Edits to a nanobody designed against lipoate–protein ligase

The target is lipoate–protein ligase from Candidatus Naiadarchaeales, possibly a single domain of it: MKTKSSEKIAGGKLVRVELDFESKINSAKITGDFFMHPETVIEDLEKSLKGLSAAAEQIEIKNKLDKIISEKNATLYGVTTDDIARVAKTALGVKQ

Starting nanobody, numbered sequentially along its chain: QVQLQESGGGLVQAGGSLRLSCAASGTTFRIYPYGWYRQAPGKERELVAGIGTGGEAVYADSVKSRFTISRDNAKNTVYLQMNSLKPEDTAVYYCAARNYQEGFRFYWGQGTQVTVSS

A model of the two together, with the target as the first chain:
């Protein structure tokens, strides 16, 4: 099942999450007009969501993202991991 | 494919100002967020400032309040106004564009040198 969701965050940045999932997330794509450094860490964020339950709570998603941000010494500009997690949670629920 | 050409770099004394320009061609300018990045010798490239498709700007803490990013959609150009320059701002400055709708794909200019002397 492939779904996507997007949200315009306070401050005007767009966040988009696309998911392919069944009972668990098979793959994720995180896009938007926000910035991060290093930019390559986006792939690590996407990979961190693989294997999460389709019933995962927003906080569980956020904690996965936060761990990657910390481990990679990354910085998000214009969005938070909670913002990304919220959009991901919405994408898990949109098509049903 | 977007093609990016930076200009406006040079040698400047500490406390001085420079304005960098990034002319974009070969694509639809308005659908791309743009960023200015810099790389000093022996360091990794880092984001300096970014500007979204709606004109919202973000800045690295090290340049906040001193640098201003802007875009002119009519001229397909992105600017970086750099004020109160410090020797630590010495780097090659790169313009970059991303297609935020299709992932974190980056298009890079060739860079322009900024050198800030004491």
């Amino acid at each position: 099942m492939k779904t996507k969701s997007s949200e315009k965050i306070a401050g005007g940045k767009l966040v988009r999450v696309e998911l392919d999932f069944e009972s668990k997330i098979n793959s994720a794509k995180i896009t938007g007009d926000f910035f991060m450094h290093p930019e390559t860490v986006i792939e690590d964020l996407e990979k961190s969501l693989k294997g999460l339950s389709a019933a995962a709570e927003q906080i569980e998603i956020k904690n996965k993202l936060d761990k990657i941000i910390s481990e990679k010494n990354a910085t998000l500009y214009g969005v938070t991991t909670d913002d990304i997690a919220r959009v991901a949670k919405t994408a898990l629920g949109v098509k049903q | 494919q977007v093609q990016l050409q930076e200009s406006g770099g040079g040698l400047v004394q500490a406390g001085g100002s420079l304005r960098l320009s990034c002319a974009a061609s070969g694509t639809t300018f308005r659908i791309y967020p743009y960023g200015w990045y810099r790389q000093a010798p022996g360091k990794e490239r880092e984001l300096v400032a970014g500007i979204g498709t709606g004109g919202e700007a973000v800045y690295a803490d090290s340049v906040k309040s001193r640098f201003t990013i802007s875009r002119d959609n009519a001229k397909n150009t992105v600017y970086l106004q750099m004020n109160s320059l410090k020797p630590e701002d010495t780097a090659v400055y790169y313009c970059a564009a991303r297609n935020y709708q299709e992932g974190f794909r980056f298009y890079w200019g060739q860079g322009t040198q900024v050198t800030v002397s004491s």

All structures and effects on binding described here come from computational prediction, and none has been measured in a laboratory.

The first variant, Tyr34Val + Glu102Gln, leaves predicted binding essentially level with the starting design, which remains the reference. Binder position 34, in CDR1, only grazes target Phe35 with either side chain. In CDR3, Glu102 brushes target Lys29 and Thr31, whereas glutamine makes no steady contact, so the negative charge appears to contribute little.

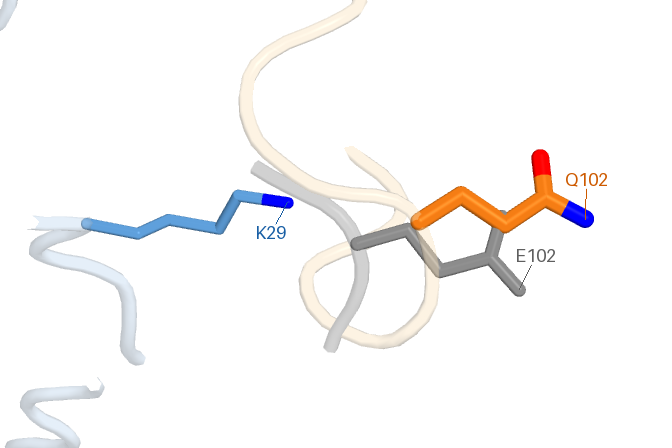
Glu102Gln near target Lys29, with the old side chain in gray, the new one in orange and the target in blue. Throughout, dashed lines are the polar contacts of just the one model drawn; the discussion ignores those that don't recur across predictions.

The Tyr100Ile variant is predicted to keep the affinity of the reference and is not adopted. In CDR3, Tyr100 lies against target Leu14, Gly32 and Asp33, with backbone hydrogen bonds to Thr31 and Gly32. Isoleucine gives up the Leu14 contact and the bond to Gly32 but preserves the rest, suggesting that the aromatic ring is dispensable.

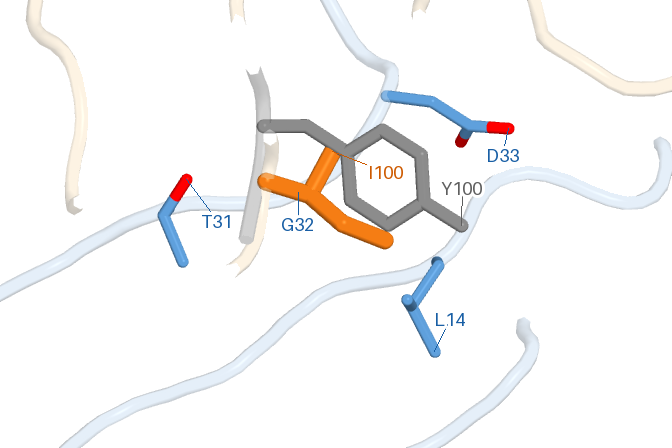
Tyr100Ile beside target Leu14, Thr31, Gly32 and Asp33.

The binder bearing Gly52Leu + Tyr100Ile is expected to stick to the target better than the reference, and replaces it. In CDR2, Gly52 scarcely reaches the target, whereas leucine rests against its Lys13, Asp33, Phe34 and Phe35. Ile100 stays against target Gly32 and Asp33. In the binder framework, Tyr37 gains contact with target Phe35 and a hydrogen bond to the Met36 backbone, while binder Arg45 forms a salt bridge with target Glu39. Since Tyr100Ile alone is neutral, the gain probably comes from Leu52 filling space beside the target's phenylalanines.

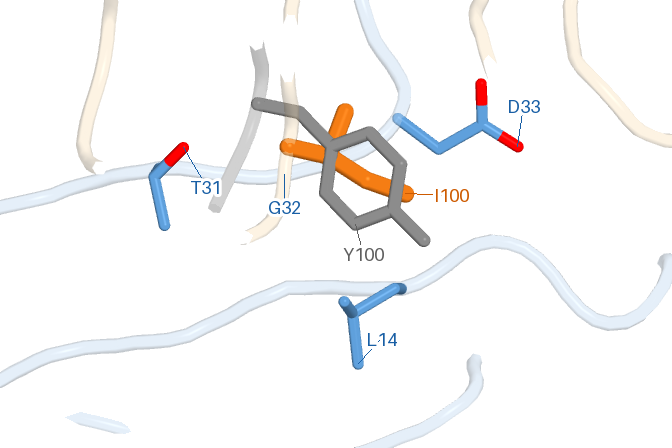
Tyr100Ile in the paired variant, with target Leu14, Thr31, Gly32 and Asp33.

Gly35Asn + Phe106Leu loosens the binder's modelled hold on the target and is discarded. Asn35, in CDR1, sets a polar amide against target Phe35, which glycine only skims. In CDR3, Phe106 contacts target Phe35 and Glu39, but leucine retains only Glu39. Binder Tyr37 loses its interactions with target Phe35, Met36 and Glu39, and new contacts from binder Leu47, Val58 and Phe104 apparently do not compensate. Either edit could be responsible.

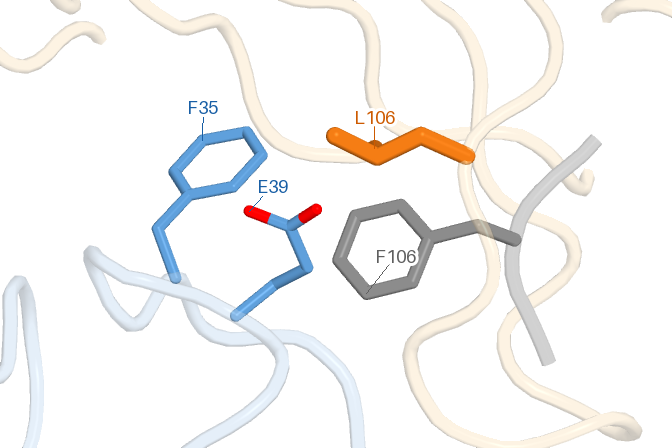
Phe106Leu beside target Phe35 and Glu39.

Tyr34Ile + Arg98Asn moves computed binding in neither direction, and the reference stands. Binder position 34 remains at the fringe of target Phe35. In CDR3, asparagine loses the contact of Arg98 with that residue but still hydrogen-bonds to the backbone of target Gly32 and Phe34. Donating these bonds may matter more than length or positive charge.

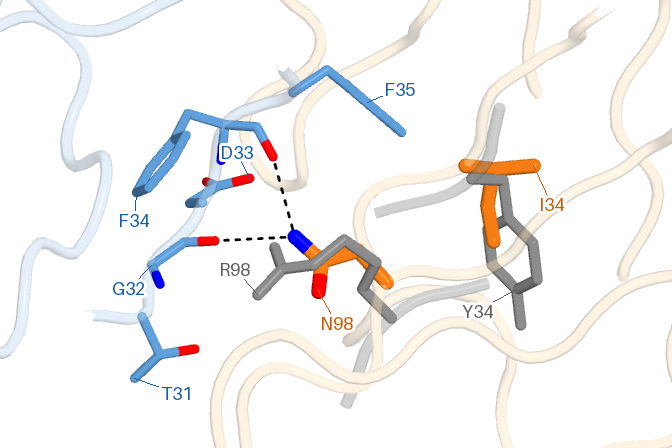
Arg98Asn and Tyr34Ile along the target stretch from Thr31 to Phe35.

The Val58Gly variant is predicted to lose a great deal of affinity and is rejected. Val58, in CDR2, sits against target Tyr77, which glycine hardly reaches. The binder also loses the Tyr37 hydrogen bond to target Met36, the Arg98 contact with target Phe35 and the Trp108 contact with target Glu39, although its Leu47 gains target His37. Hydrophobic support at Tyr77 plausibly helps seat the wider interface, and glycine may also make the binder backbone more flexible.

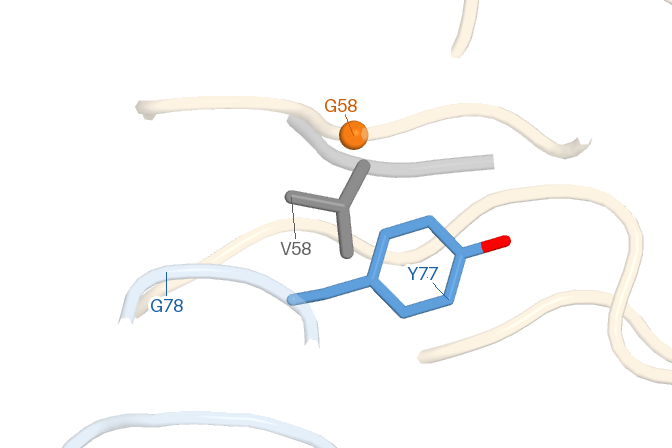
Val58Gly beside target Tyr77 and Gly78.

With Gly54Tyr + Val58Pro, the binder is expected to stick less well than the reference, so neither CDR2 edit is kept. Gly54 lightly touches target Asp33, and the much larger tyrosine adds only a glancing contact with target Lys13. Proline preserves the contact of valine with target Tyr77. The contacts do not explain the loss, though either edit could strain the backbone.

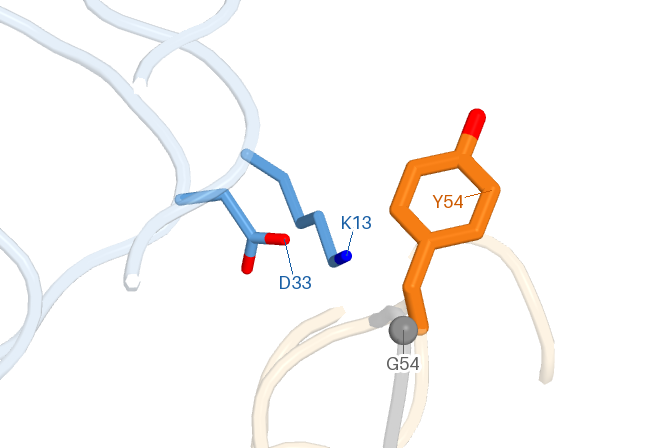
Gly54Tyr near target Lys13 and Asp33.

Phe104Trp leaves the predicted hold on the target as it is in the reference and is not retained. Phe104, in CDR3, nestles among target Thr31, Phe34, Met36 and Ile42. Tryptophan keeps these neighbors, adds target Phe35 and hydrogen-bonds to the Glu39 backbone. However, binder Tyr37 loses target Met36 and Glu39, and binder Phe106 loses target Phe35, so gains and losses may cancel.

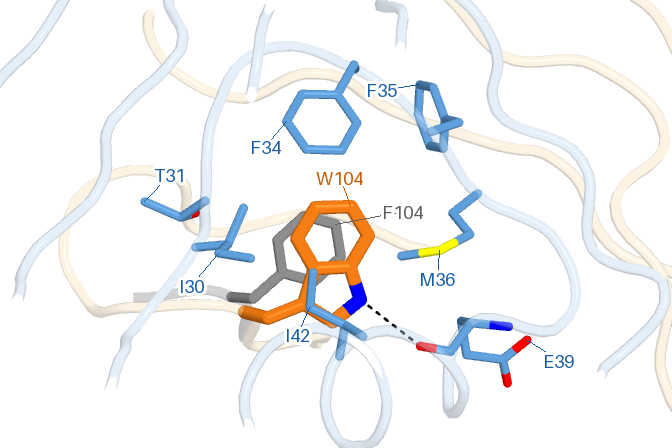
Phe104Trp among target residues including Thr31, Phe34, Phe35, Met36, Glu39 and Ile42.

Tyr34Asn + Phe106Tyr pushes predicted binding downward and is set aside. Binder position 34 still only grazes target Phe35, while Tyr106 keeps target Glu39 but loses Phe35. Binder Tyr37 also parts from target Met36 and Glu39, and binder Arg98 from target Phe35. As in the variant containing Phe106Leu, the decline accompanies lost contact between position 106 and target Phe35. This suggests a preference for phenylalanine, although neither variant isolates it.

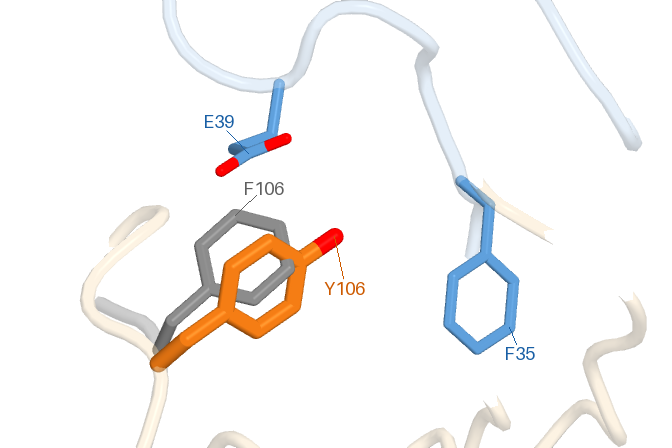
Phe106Tyr beside target Phe35 and Glu39.

The Pro33Leu variant is computed to gain affinity and becomes the reference, carrying Leu52 and Ile100 with it. In CDR1, Pro33 contacts only target Phe35, whereas leucine spans Asp33, Phe34 and Phe35. Binder Leu47 and Val58 gain target His37 and Phe35, respectively, and binder Glu102 adds a backbone hydrogen bond to target Thr31. Broader nonpolar coverage of this stretch seems to outweigh the loss of binder Tyr37's interactions with target Phe35, Met36 and Glu39.

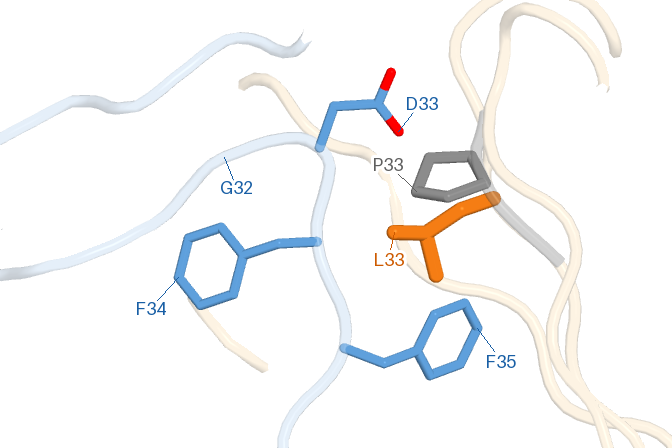
Pro33Leu beside target Gly32, Asp33, Phe34 and Phe35.

The binder bearing Gln101Leu is predicted to stick about as well as the reference, which is unchanged. Gln101, in CDR3, has no stable partner, and leucine merely brushes target Leu14 and Arg16. Binder Ile100 gains a hydrogen bond between its backbone and that of target Gly32, but the leucine probably buries too little surface to matter.

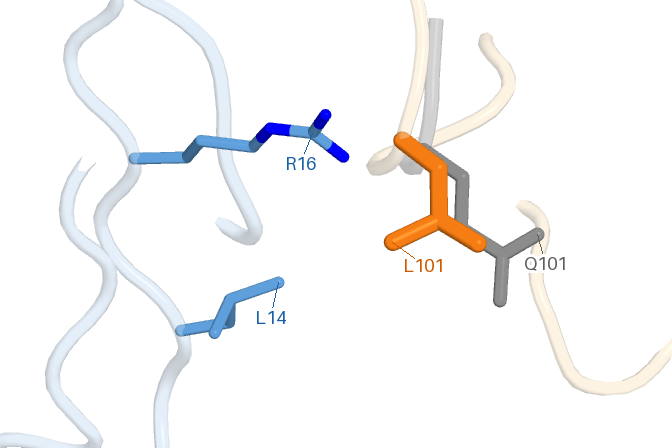
Gln101Leu near target Leu14 and Arg16.

Phe104Trp, now in the presence of Leu33, leaves the modelled hold much the same and is again not adopted. Here Phe104 contacts target Phe34, Glu39 and Ile42. Tryptophan exchanges Glu39 for Met36 and hydrogen-bonds to the backbone of target Ile30, while binder Glu102 loses its bond to target Thr31 and binder Phe106 loses target Phe35. The larger ring again appears to trade one set of interactions for another.

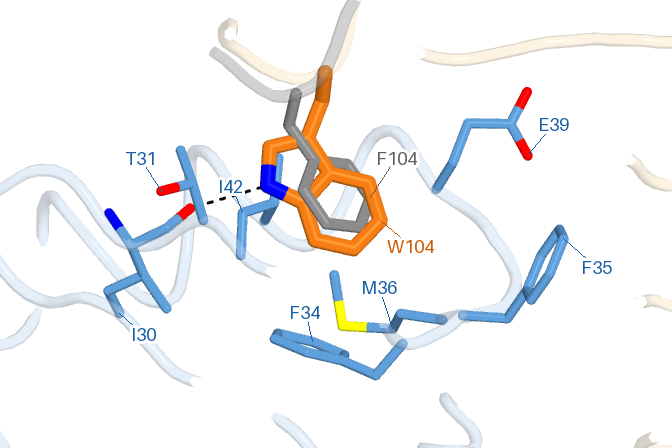
Phe104Trp among target residues including Ile30, Phe34, Met36, Glu39 and Ile42.

Leu33Phe + Phe104Ile drives predicted binding sharply downward and is rejected. In the reference, Leu33 covers target Asp33 to Phe35, and Phe104 meets target Phe34, Glu39 and Ile42. The variant cannot be placed reliably on the target, so its contacts are unknown. Crowding at position 33 and underfilling at position 104 are both plausible, but cannot be told apart.

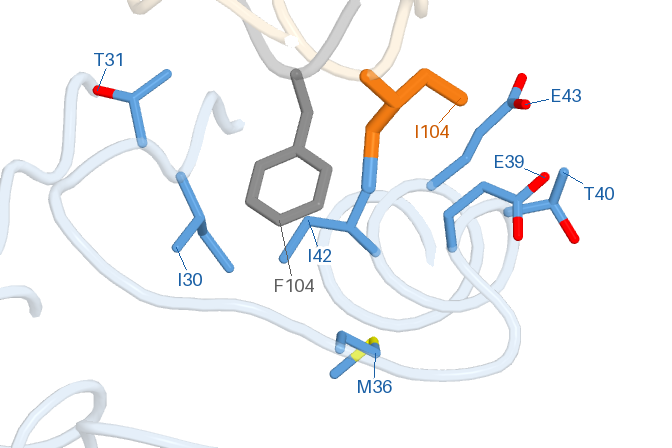
Phe104Ile with target residues including Ile30, Thr31, Met36, Glu39 and Ile42.

The Thr53Val + Gly54Ser variant is expected to gain affinity, and both CDR2 edits enter the reference. Valine lacks the threonine hydroxyl that bonds to target Asp33, but keeps the packing and backbone hydrogen bond there. Where Gly54 only skims Asp33, serine makes a backbone hydrogen bond to it and leans on target Lys13. Binder Tyr37, Glu56 and Ile100 gain contact with target Phe35, Lys13 and Leu14, respectively, while binder Val58 loses Phe35. The loop seems to fit more closely, though neither edit can be credited alone.

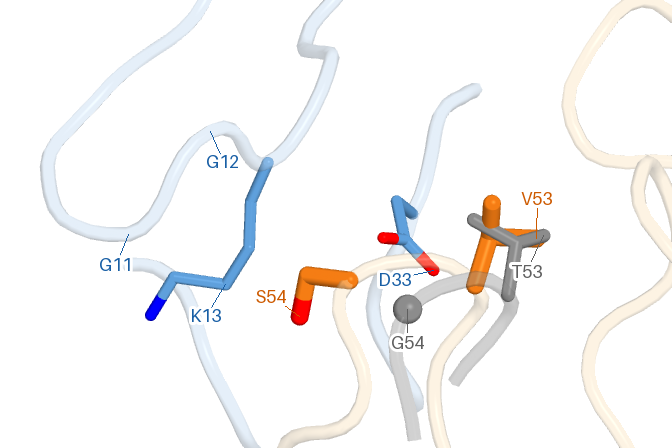
Thr53Val and Gly54Ser beside target Gly11, Gly12, Lys13 and Asp33.

A binder carrying Tyr34Val + Glu102Gly is modelled to stick about as well as the reference, and neither edit is kept. Position 34 stays marginal to target Phe35, and binder Phe104 gains target Met36. Glycine preserves the backbone hydrogen bond that Glu102 makes to target Thr31, which probably explains why the side chain can be spared.

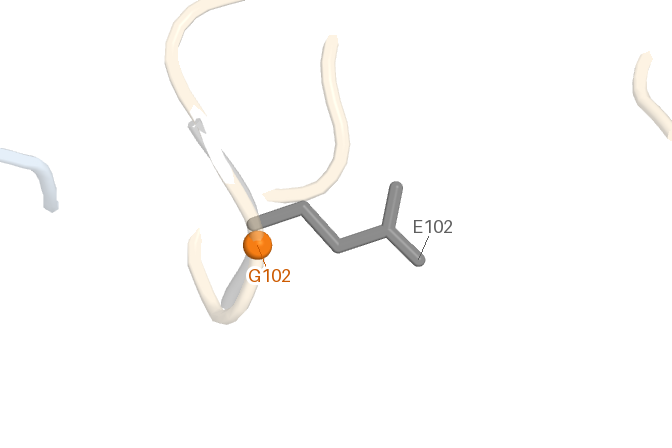
Glu102Gly, with no target residue close enough to be drawn.

Gln101Leu, applied to the updated reference, leaves the predicted hold neither tighter nor looser and is not retained. Glutamine now lightly touches target Arg16, and leucine extends this to Leu14 and Thr31. All these contacts are slight, consistent with a position at the rim of the interface.

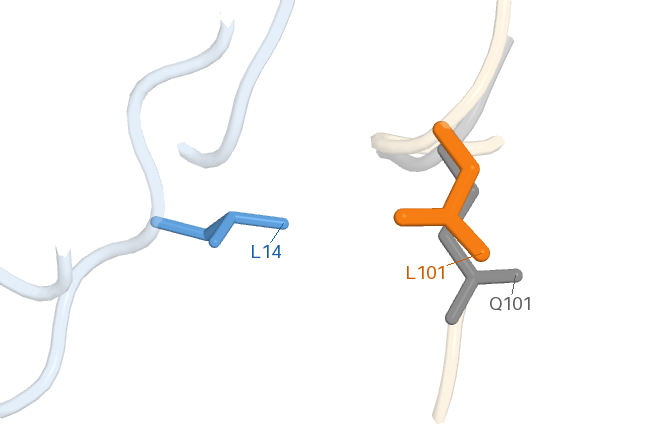
Gln101Leu near target Leu14.

Tyr34Val + Gln101Leu produces essentially no shift in computed binding, and the reference stands. Val34 grazes target Phe35 as tyrosine does, Leu101 again skims target Leu14, Arg16 and Thr31, and binder Tyr37 loses target Phe35. Combining these peripheral edits appears to add nothing.

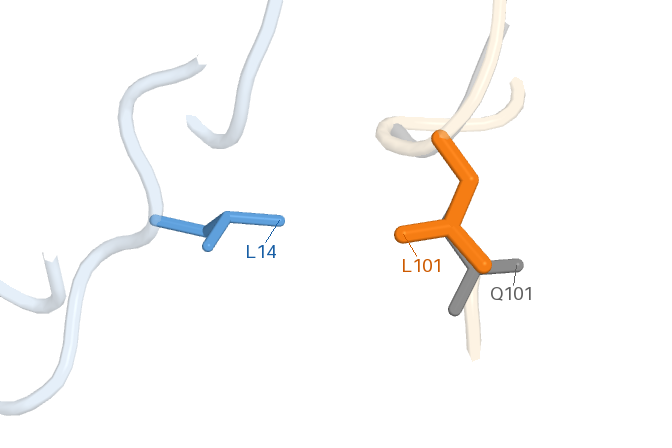
Gln101Leu in the paired variant, near target Leu14.

The best design overall carries Pro33Leu + Gly52Leu + Thr53Val + Gly54Ser + Tyr100Ile. It is predicted to bind far better than the starting nanobody, and its interface is modelled with confidence.

Final sequence: QVQLQESGGGLVQAGGSLRLSCAASGTTFRIYLYGWYRQAPGKERELVAGILVSGEAVYADSVKSRFTISRDNAKNTVYLQMNSLKPEDTAVYYCAARNIQEGFRFYWGQGTQVTVSS

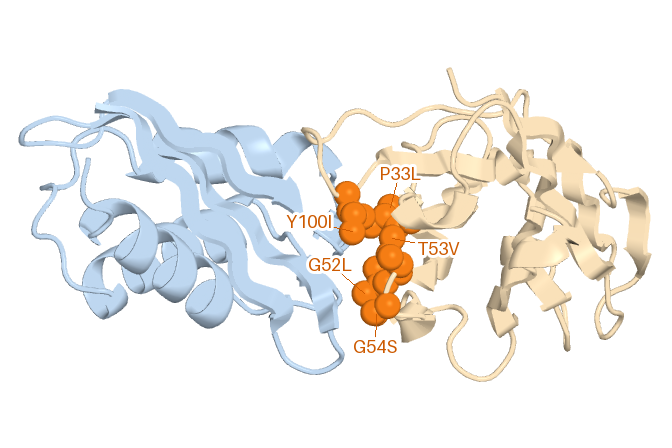
The whole final complex, with the target in pale blue, the binder in pale orange and side chains that differ from the start as orange spheres.

The predictions favor a binder that surrounds target Phe34 and Phe35 with hydrophobic side chains while hydrogen-bonding to the adjacent polar groups. Leucines at binder positions 33 and 52 cover this patch, supported by Tyr37, Leu47 and Phe106. Binder position 58 needs a nonpolar side chain such as valine against target Tyr77, and position 104 accepts phenylalanine or tryptophan against target Phe34 and Ile42. Among polar contacts, the models favor binder Val53 and Ser54 together, with backbone bonds to target Asp33, alongside a salt bridge from binder Glu56 to target Lys13. A donor at binder position 98, arginine or asparagine, serves the backbone of target Gly32 and Phe34.

Binder position 100 takes tyrosine or isoleucine, and the edits tried at positions 34, 101 and 102 offer no predicted gain. The clearest change to avoid is removing the side chain at position 58. The predictions also disfavor Gly35Asn + Phe106Leu, Tyr34Asn + Phe106Tyr, Gly54Tyr + Val58Pro and especially Leu33Phe + Phe104Ile, although the responsible edit within each pair is unresolved.